The target, a fungal carbonic anhydrase: MRASRAGVVVLSCSDPRLNPYQILGIDETLKATMVRNAGGRAFDAIRTLSVLQTIGAPGTIVVMHHTDCGMTHFHDADIKKALVEIAPQEKTSIEASKFGEIKNSIREDIELLKASPLIKDDTQIIGLAYDTATGALTEVEEAKSAL

The starting binder, a 126-residue nanobody: QVQLQESGGGLVQAGGSLRLSCAASERTSSDTSMGWFRQGPGKEREFAAAISFYNGITYYADSVKGRFTISRDNDKNTVYLQMNSLKPDDTAVYYCAARKRRPLFFASREEKYDYWGQGTQVTVSS

In silico complex, binder last:
Amino acid sequence: MRASRAGVVVLSCSDPRLNPYQILGIDETLKATMVRNAGGRAFDAIRTLSVLQTIGAPGTIVVMHHTDCGMTHFHDADIKKALVEIAPQEKTSIEASKFGEIKNSIREDIELLKASPLIKDDTQIIGLAYDTATGALTEVEEAKSAL
Amino acid sequence: QVQLQESGGGLVQAGGSLRLSCAASERTSSDTSMGWFRQGPGKEREFAAAISFYNGITYYADSVKGRFTISRDNDKNTVYLQMNSLKPDDTAVYYCAARKRRPLFFASREEKYDYWGQGTQVTVSS
Repeated sequence: MRASRAGVVVLSCSDPRLNPYQILGIDETLKATMVRNAGGRAFDAIRTLSVLQTIGAPGTIVVMHHTDCGMTHFHDADIKKALVEIAPQEKTSIEASKFGEIKNSIREDIELLKASPLIKDDTQIIGLAYDTATGALTEVEEAKSAL
Repeated sequence: QVQLQESGGGLVQAGGSLRLSCAASERTSSDTSMGWFRQGPGKEREFAAAISFYNGITYYADSVKGRFTISRDNDKNTVYLQMNSLKPDDTAVYYCAARKRRPLFFASREEKYDYWGQGTQVTVSS
């Protein structure tokens, strides 16, 4: 039991229609830090998450992705093409970048966080799918917690 | 202090439906969450579904998503679990539980619940 690691980090999409505090029922009694980016993606948050675990020692990371995310309408190639048109001198850097499609993304992000040497091995990872149309949450973890 | 009483269990054929009810002995506050756990033969108790009275958000285990629906009746302090497309693997004792002032993402963690009912048996035959 890890009584000293009660803090939580929530990674979610920057979509302004989301209020993660409200959706998750978080109030002032829980030490929770919100990290938000395009799509709520772990690959784009590793630096921040690793720094937060050294400062606040959170025991739990919540990855929440939602339906109707803007990223569901674009592939990485579409984004790269648009950026190269804006800044052609940056083509090599742009093409090497990852922007992160939202397809099976919760499982991909859980696996990335569990495999990362920058995330402590005993950190609890919770993956949630939020349906913006119904307001329902589903815990997305293939078999691990169900066993 | 709060007492929970489950009802609605029984025997049903695979593919059938049942609706469980859980009545609380007194009105729960708006910061309460209530949920259902189940324990099948020879298995550990596992989470099925929960609902927050604060914001109405529902929370499901992946194994029941799309088949089970949790809902509430604030006037009666009652929570319902509608179970459709039942499978033999859904056979279990179903327990109602309640917790206060807790974030919903911990709703699947049984150690976070303060009050428990006695359970109602659901048996799904093939």

The site combined a hydrophobic patch, including target Val8, Leu24, Leu30, Val62 and Ile126, with an exposed strand running from Gly135 to Glu139. The nanobody laid its CDR3 loop over the patch, while CDR2 and the adjoining framework paired with the strand, backbone to backbone. Numbering is sequential along each chain and follows no antibody scheme.

A script chose the mutations, applying each set to the best design so far. Every structure and outcome here was computed, and none was confirmed by experiment.

The first candidate carried I57M and P103M. In CDR2, Ile57 had rested against target Gly135 and Leu137, while Pro103 in CDR3 touched target Leu30. The variant was predicted to leave the binder far less able to bind. It could not be placed reliably on the target, perhaps because flexible methionines held the loops in shape less well than a branched side chain and a rigid ring.

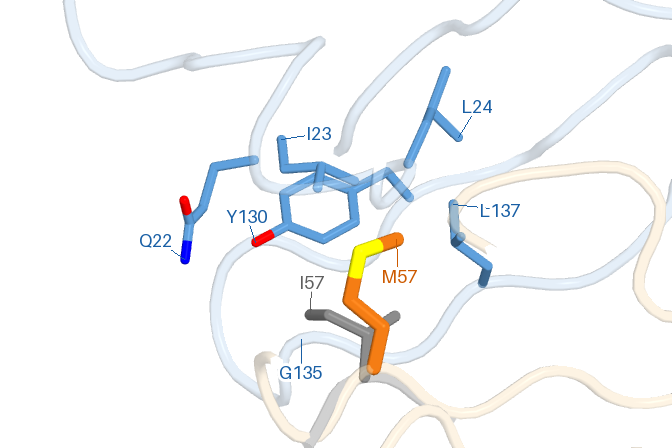
I57M laid onto the earlier pose, with the old side chain gray, the new one orange, and target residues including Gly135 and Leu137 blue. Here and below, any dashes link polar atoms that lie close in one sampled model; some don't hold up in repeat predictions, and the text doesn't count them.

Next came N55D and F105L. Binder Asn55 had hydrogen-bonded to the backbone of target Gln22 and Ile23, and Phe105 had nestled among target Val8, Leu24, Ile26, Leu30 and Val62. My read of the prediction: probably a large loss in affinity. No convincing complex emerged. Aspartate lacks asparagine's hydrogen-bond donor and leucine fills less space than phenylalanine, so either could have been responsible.

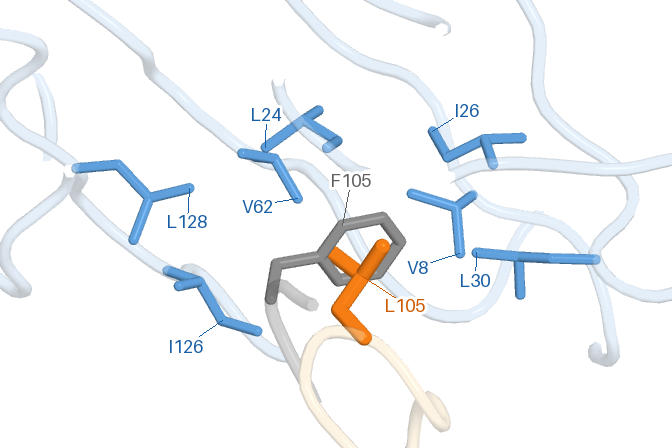
F105L among target Val8, Leu24, Leu30 and Val62.

N55H revisited the asparagine bonded to target Gln22 and Ile23, while F106Y changed a ring that only grazed target Thr60, Gln124 and Ile126. Carrying both, the binder was severely impaired in modelled binding, and its position became uncertain. Histidine may have missed the backbone that asparagine reached, though the added tyrosine hydroxyl could also have mattered.

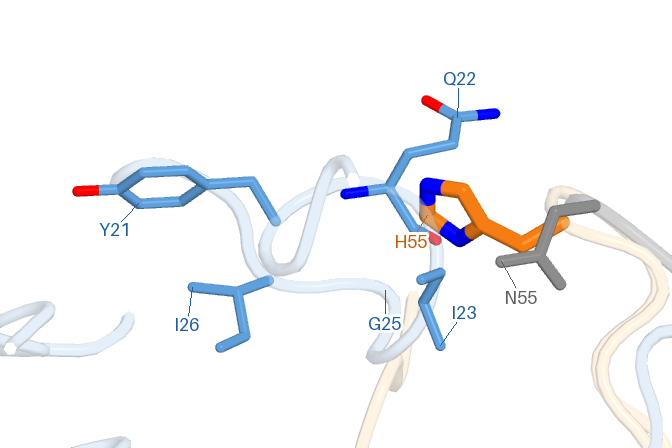
N55H laid onto the earlier pose, near target Gln22 and Ile23.

The next candidate combined T28L, I57V, F106E and R109E. Thr28 in CDR1 had no lasting contact, Ile57 touched target Gly135 and Leu137, and Phe106 and Arg109 both skimmed target Gln124 and Ile126. This variant was predicted to bind much more strongly, and it became the best design so far.

Val57 kept the contact with target Leu137, and Glu109 hydrogen-bonded to target Gln124. Elsewhere, binder Asp62 met target Glu141, and binder Leu104 settled against target Leu24. Neither Leu28 nor Glu106 engaged the target consistently. Removing the bulky ring beside Phe105 may have helped CDR3 sit better, but this comparison could not assign the credit.

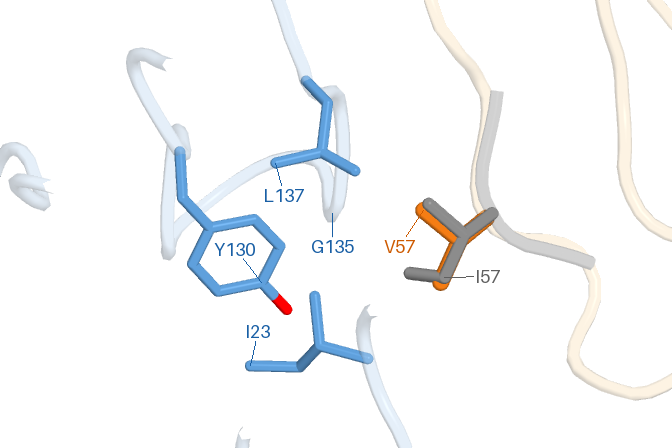
I57V beside target Ile23, Tyr130, Gly135 and Leu137.

On that new background, Y54F and N55S altered neighbours in CDR2. Tyr54 had brushed target Gln22, and Asn55 still bonded to the backbone of target Gln22 and Ile23. The prediction pointed to a steep loss in affinity, with no dependable binding arrangement. Serine was possibly too short to replace asparagine, although the tyrosine's hydroxyl disappeared at the same time.

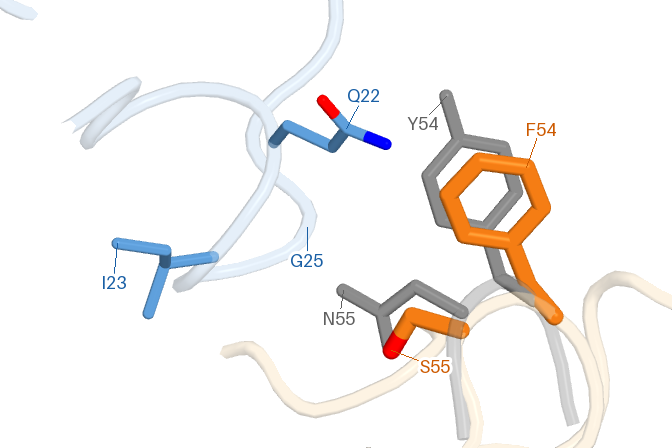
N55S and Y54F laid onto the earlier pose, near target Gln22, Ile23 and Gly25.

V57P, T58R, Y59H and R102Y came together. Val57 and Thr58 had lain along target Leu137, Tyr59 had covered target Leu128 and Leu137 while hydrogen-bonding to Glu139, and Arg102 had lightly touched target Leu24 and Gly25. With these mutations, computed binding fell far below the best design so far, and the complex was poorly defined. Proline could have distorted the strand pairing, and histidine would have lacked tyrosine's reach.

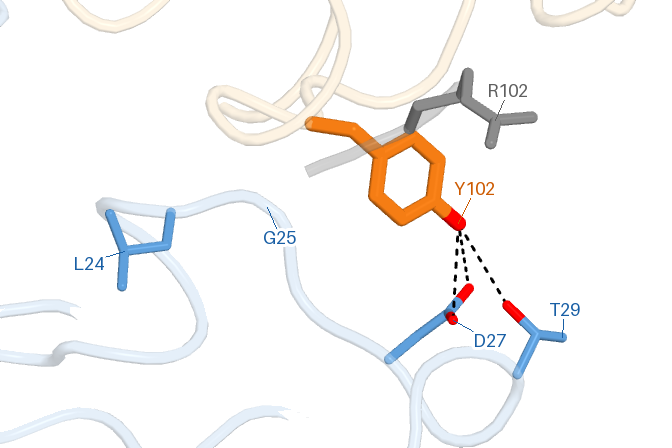
R102Y near target Leu24, Gly25, Asp27 and Thr29.

V57I and E109R restored starting residues where valine had touched target Leu137 and glutamate had bonded to target Gln124. The variant was predicted to be about as able to bind as before, and was not kept. Ile57 additionally reached target Tyr130 and Gly135, and Arg109 also bonded to Gln124, whose amide can both donate and accept. This suggested that the earlier gain owed more to F106E or T28L.

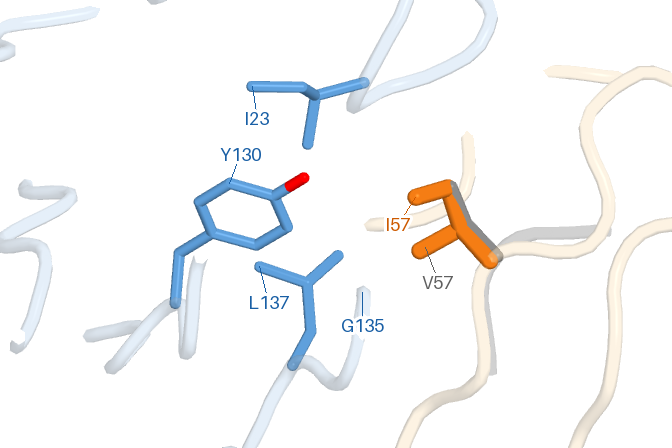
V57I next to target Tyr130, Gly135 and Leu137.

Another candidate repeated V57I and E109R and added R101S and L104P. Arg101 had skirted target Gly25, Ile26 and Asp27, while Leu104 had made a backbone hydrogen bond to target Leu24 and leaned on Leu24 and Leu137. My read of this prediction: probably a loss in affinity.

Pro104 still touched target Leu24 but lost the hydrogen bond, a plausible cause given that proline has no backbone NH. However, Ser101 made no stable contact, Arg109 only grazed target Gln124, and binder Tyr59 and Asp62 let go of target Glu139 and Glu141, respectively.

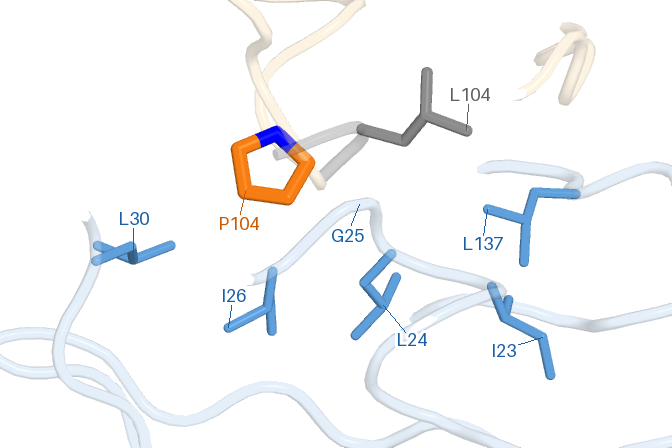
L104P near target Leu24, Gly25 and Leu137.

Y54F and R102K were conservative swaps at the rim, where Tyr54 had brushed target Gln22 and Arg102 had brushed target Leu24 and Gly25. Carrying them, the binder was greatly impaired in predicted binding and had no clear placement. Such faint contacts did not explain so large a drop.

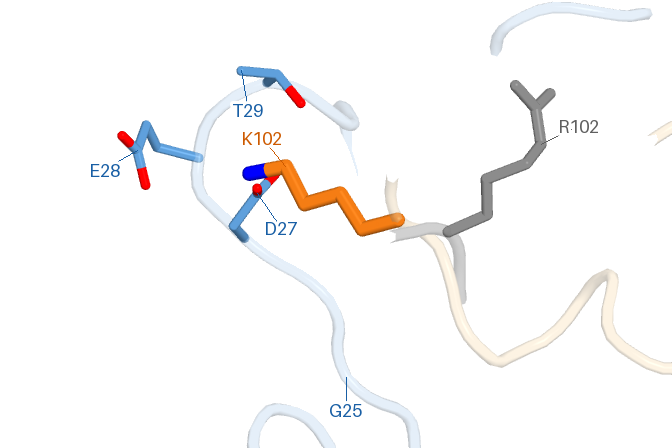
R102K laid onto the earlier pose, beside target Gly25, Asp27, Glu28 and Thr29.

Y54H changed the same tyrosine near target Gln22, and F105L replaced the ring lying among target Val8, Ile26, Leu30, Val62 and Ile126. The variant was expected to be far less able to bind, and no trustworthy complex appeared. Leucine may have fitted the patch poorly, but both earlier candidates lacking Tyr54 had also fared badly.

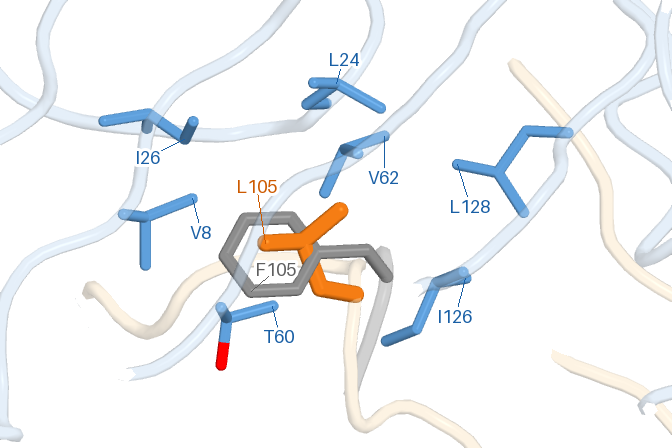
F105L surrounded by target Val8, Ile26, Val62 and Ile126.

F105I and E106F changed that same ring on the hydrophobic patch and the glutamate next to it, which had no regular target partner. Here the prediction indicated a gain in affinity, and both mutations were carried forward in the new best design so far.

Ile105 contacted target Leu24, Leu30 and Val62, while Phe106 covered target Val8, Thr60 and Ile126. Binder Pro103 gained contact with target Gly25 and Asp27. There were apparent costs too: binder Leu104 and Asp62 lost packing, and binder Asp31 approached the like-charged target Asp27. Phe106 had hardly reached the target in the starting design, so a smaller neighbour probably gave it room to settle.

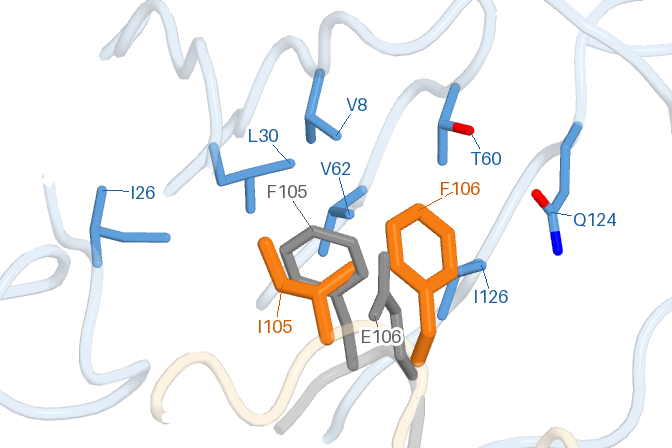
F105I and E106F against target Val8, Leu30, Thr60, Val62 and Ile126.

L104R and F106L followed, altering the leucine whose backbone bonded to target Leu24 and the ring on target Val8, Thr60 and Ile126. With this pair, modelled binding was much weaker and the binder's placement unreliable. A charge beside the hydrophobic patch, less coverage of it, or both could have been the cause.

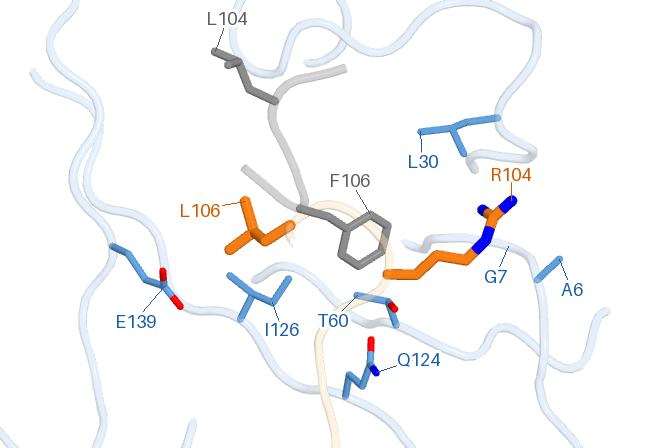
F106L and L104R with target Leu30, Thr60, Gln124 and Ile126.

V57I and I105L changed the valine on target Leu137 and the isoleucine on target Leu24, Leu30 and Val62. The variant was predicted to bind less well. Leu105 picked up target Val8 but lost Leu30, and binder Pro103 slipped off target Asp27. Since V57I had been part of a neutral candidate earlier, the different branching at position 105 seemed the likelier reason.

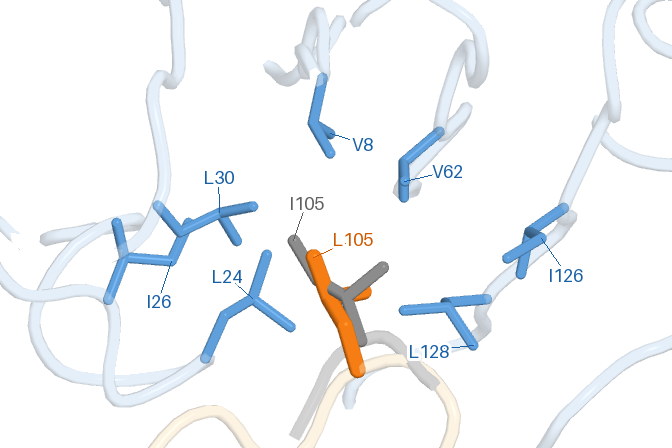
I105L among target Val8, Leu24, Leu30 and Val62.

P103F, I105F, S108V and E109R reworked much of CDR3. Pro103 had touched target Gly25, Asp27 and Leu30, Ile105 had sat in the patch, and Ser108 and Glu109 had hydrogen-bonded to target Glu139 and Gln124, respectively. I read the computed result as a large loss in affinity. With no well-defined complex to inspect, crowding by the added rings and removal of the serine hydroxyl were both reasonable suspects.

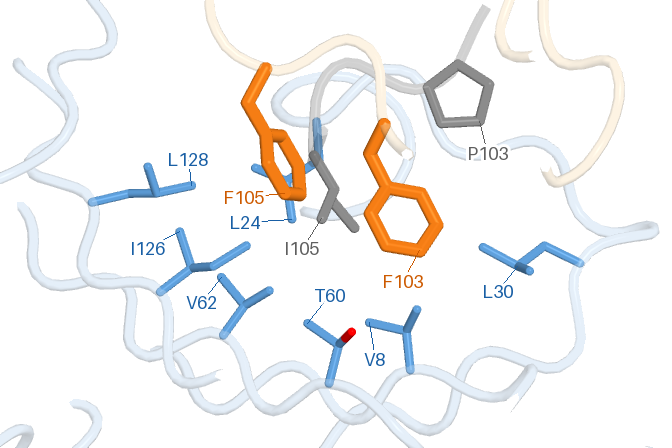
I105F and P103F near target Val8, Leu24, Leu30 and Val62.

V57I was then paired with I105F, again changing the contacts with target Leu137 and with target Leu24, Leu30 and Val62. Carrying these, the binder was heavily impaired in predicted binding. Phe105 touched more of the patch, adding target Val8, Ile26 and Ile126, but binder Pro103 lost target Gly25 and Asp27. Adjacent phenylalanines at 105 and 106, as in the starting design, may have kept the rest of the loop from seating well.

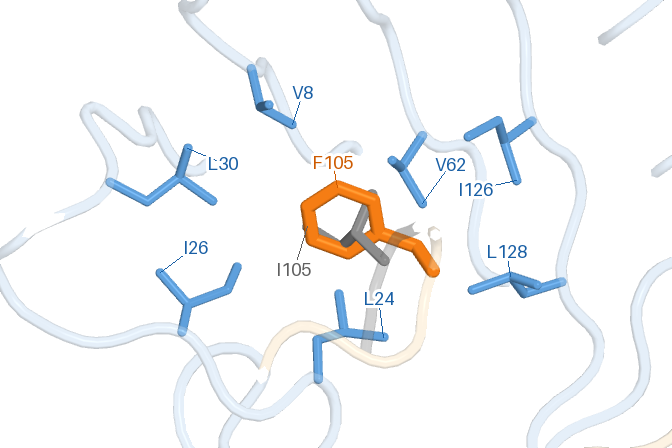
I105F amid target Val8, Leu24, Ile26, Leu30 and Ile126.

R101H and I105A replaced an arginine that just reached target Thr29 and the isoleucine on target Leu24, Leu30 and Val62. This variant was predicted to be much less able to bind, and it found no settled position. Alanine's lone methyl group probably left the patch underfilled, though R101H was not tested separately.

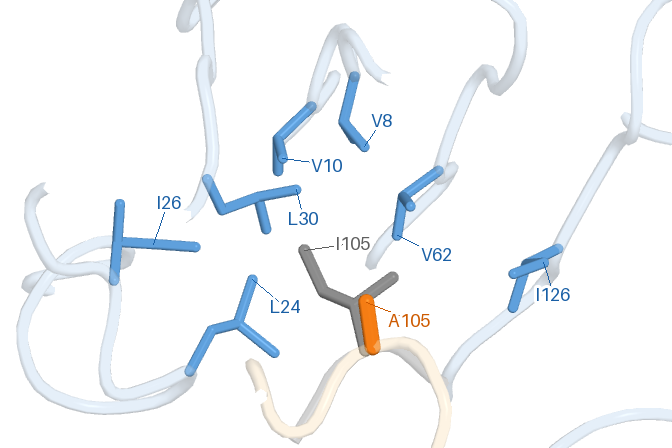
I105A laid onto the earlier pose, among target Leu24, Leu30 and Val62.

T58L, Y59R, R102E and E109Y spanned both loops. Thr58 had paired with the backbone of target Gly135 and Leu137, and Tyr59 had contacted target Leu128, Leu137 and Glu139. Arg102 by then formed a salt bridge with target Asp27, and Glu109 bonded to target Gln124. My read: probably a major loss in predicted affinity. No credible complex formed. Reversing the charge facing Asp27 could have caused repulsion, and arginine was likely a poor cover for the target's leucines.

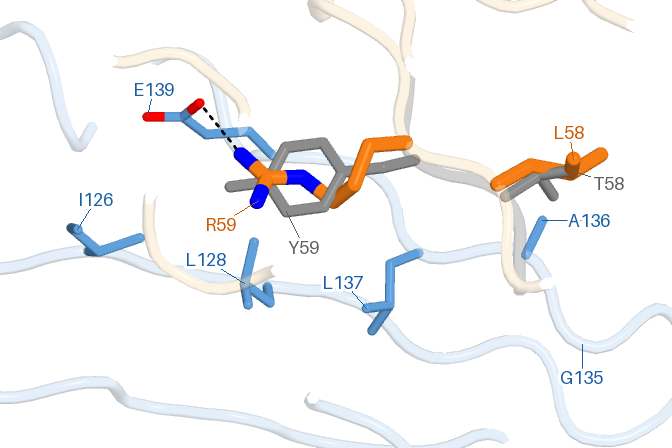
Y59R and T58L alongside target Leu128, Gly135, Leu137 and Glu139.

Y59F and F106N removed the hydroxyl from the tyrosine bonded to target Glu139 and the ring lying on target Val8, Thr60 and Ile126. With both, computed binding was far weaker than in the best design so far. Phe59 kept its packing but lost the hydrogen bond, and Asn106 made no lasting contact. Binder Ile105 reached target Val8, while Pro103 left target Asp27. Either the missing bond or the missing ring could have driven the loss.

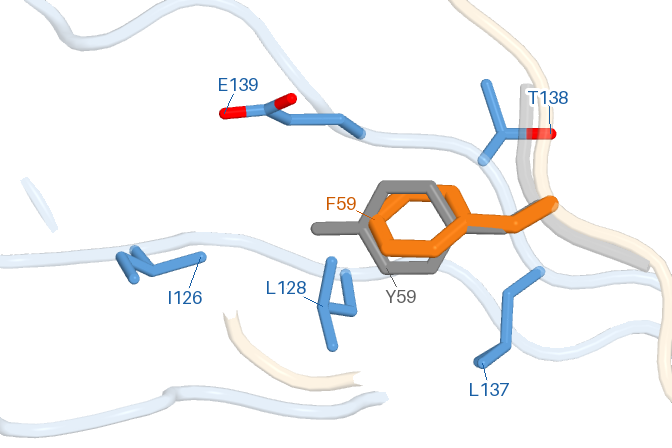
Y59F beside target Leu128, Leu137 and Glu139.

The best design overall was the candidate that introduced F105I and E106F, and it was predicted to bind far better than the start, with a confidently modelled interface. Its net mutations were T28L, I57V, F105I and R109E, since position 106 had returned to phenylalanine.

Its sequence: QVQLQESGGGLVQAGGSLRLSCAASERLSSDTSMGWFRQGPGKEREFAAAISFYNGVTYYADSVKGRFTISRDNDKNTVYLQMNSLKPDDTAVYYCAARKRRPLIFASEEEKYDYWGQGTQVTVSS

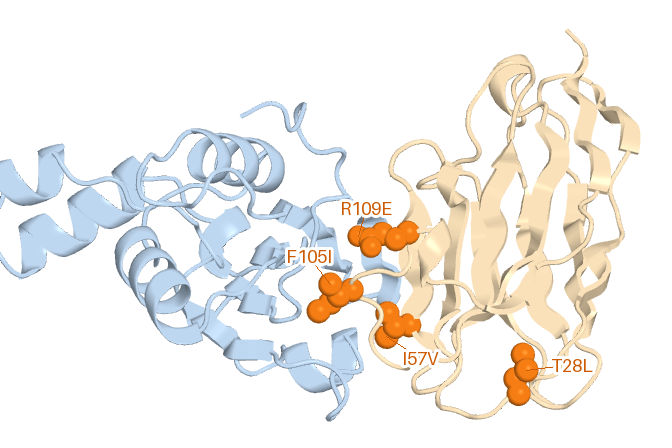
The whole final complex, with the target pale blue, the binder pale orange and the side chains that differ from the start as orange spheres.

The predictions favored a binder that paired with the target's exposed strand and fitted its hydrophobic patch without crowding. Along the strand, that meant backbone hydrogen bonds from binder Thr58, Tyr60 and Asp62, valine or isoleucine at 57, and hydroxyls on Tyr59 and Ser108 for target Glu139. On the patch, they favored branched isoleucine at 105 beside aromatic phenylalanine at 106, with Pro103 and the backbone of Leu104 holding the loop against the target. Around the rim, the preferred design kept Tyr54, the Asn55 amide for the target backbone, and positive Arg102 facing target Asp27, while either glutamate or arginine at 109 could bond to target Gln124.

The predictions went against candidates with phenylalanine at both 105 and 106, leucine or alanine at 105, proline or arginine at 104, or replacements for Tyr54, Asn55, Tyr59, Arg102 or Pro103. Those mutations always came with others, so each warning remains tentative. Positions 105 and 106 were best judged as a pair, because the side chain favored at one appeared to depend on the size of the other.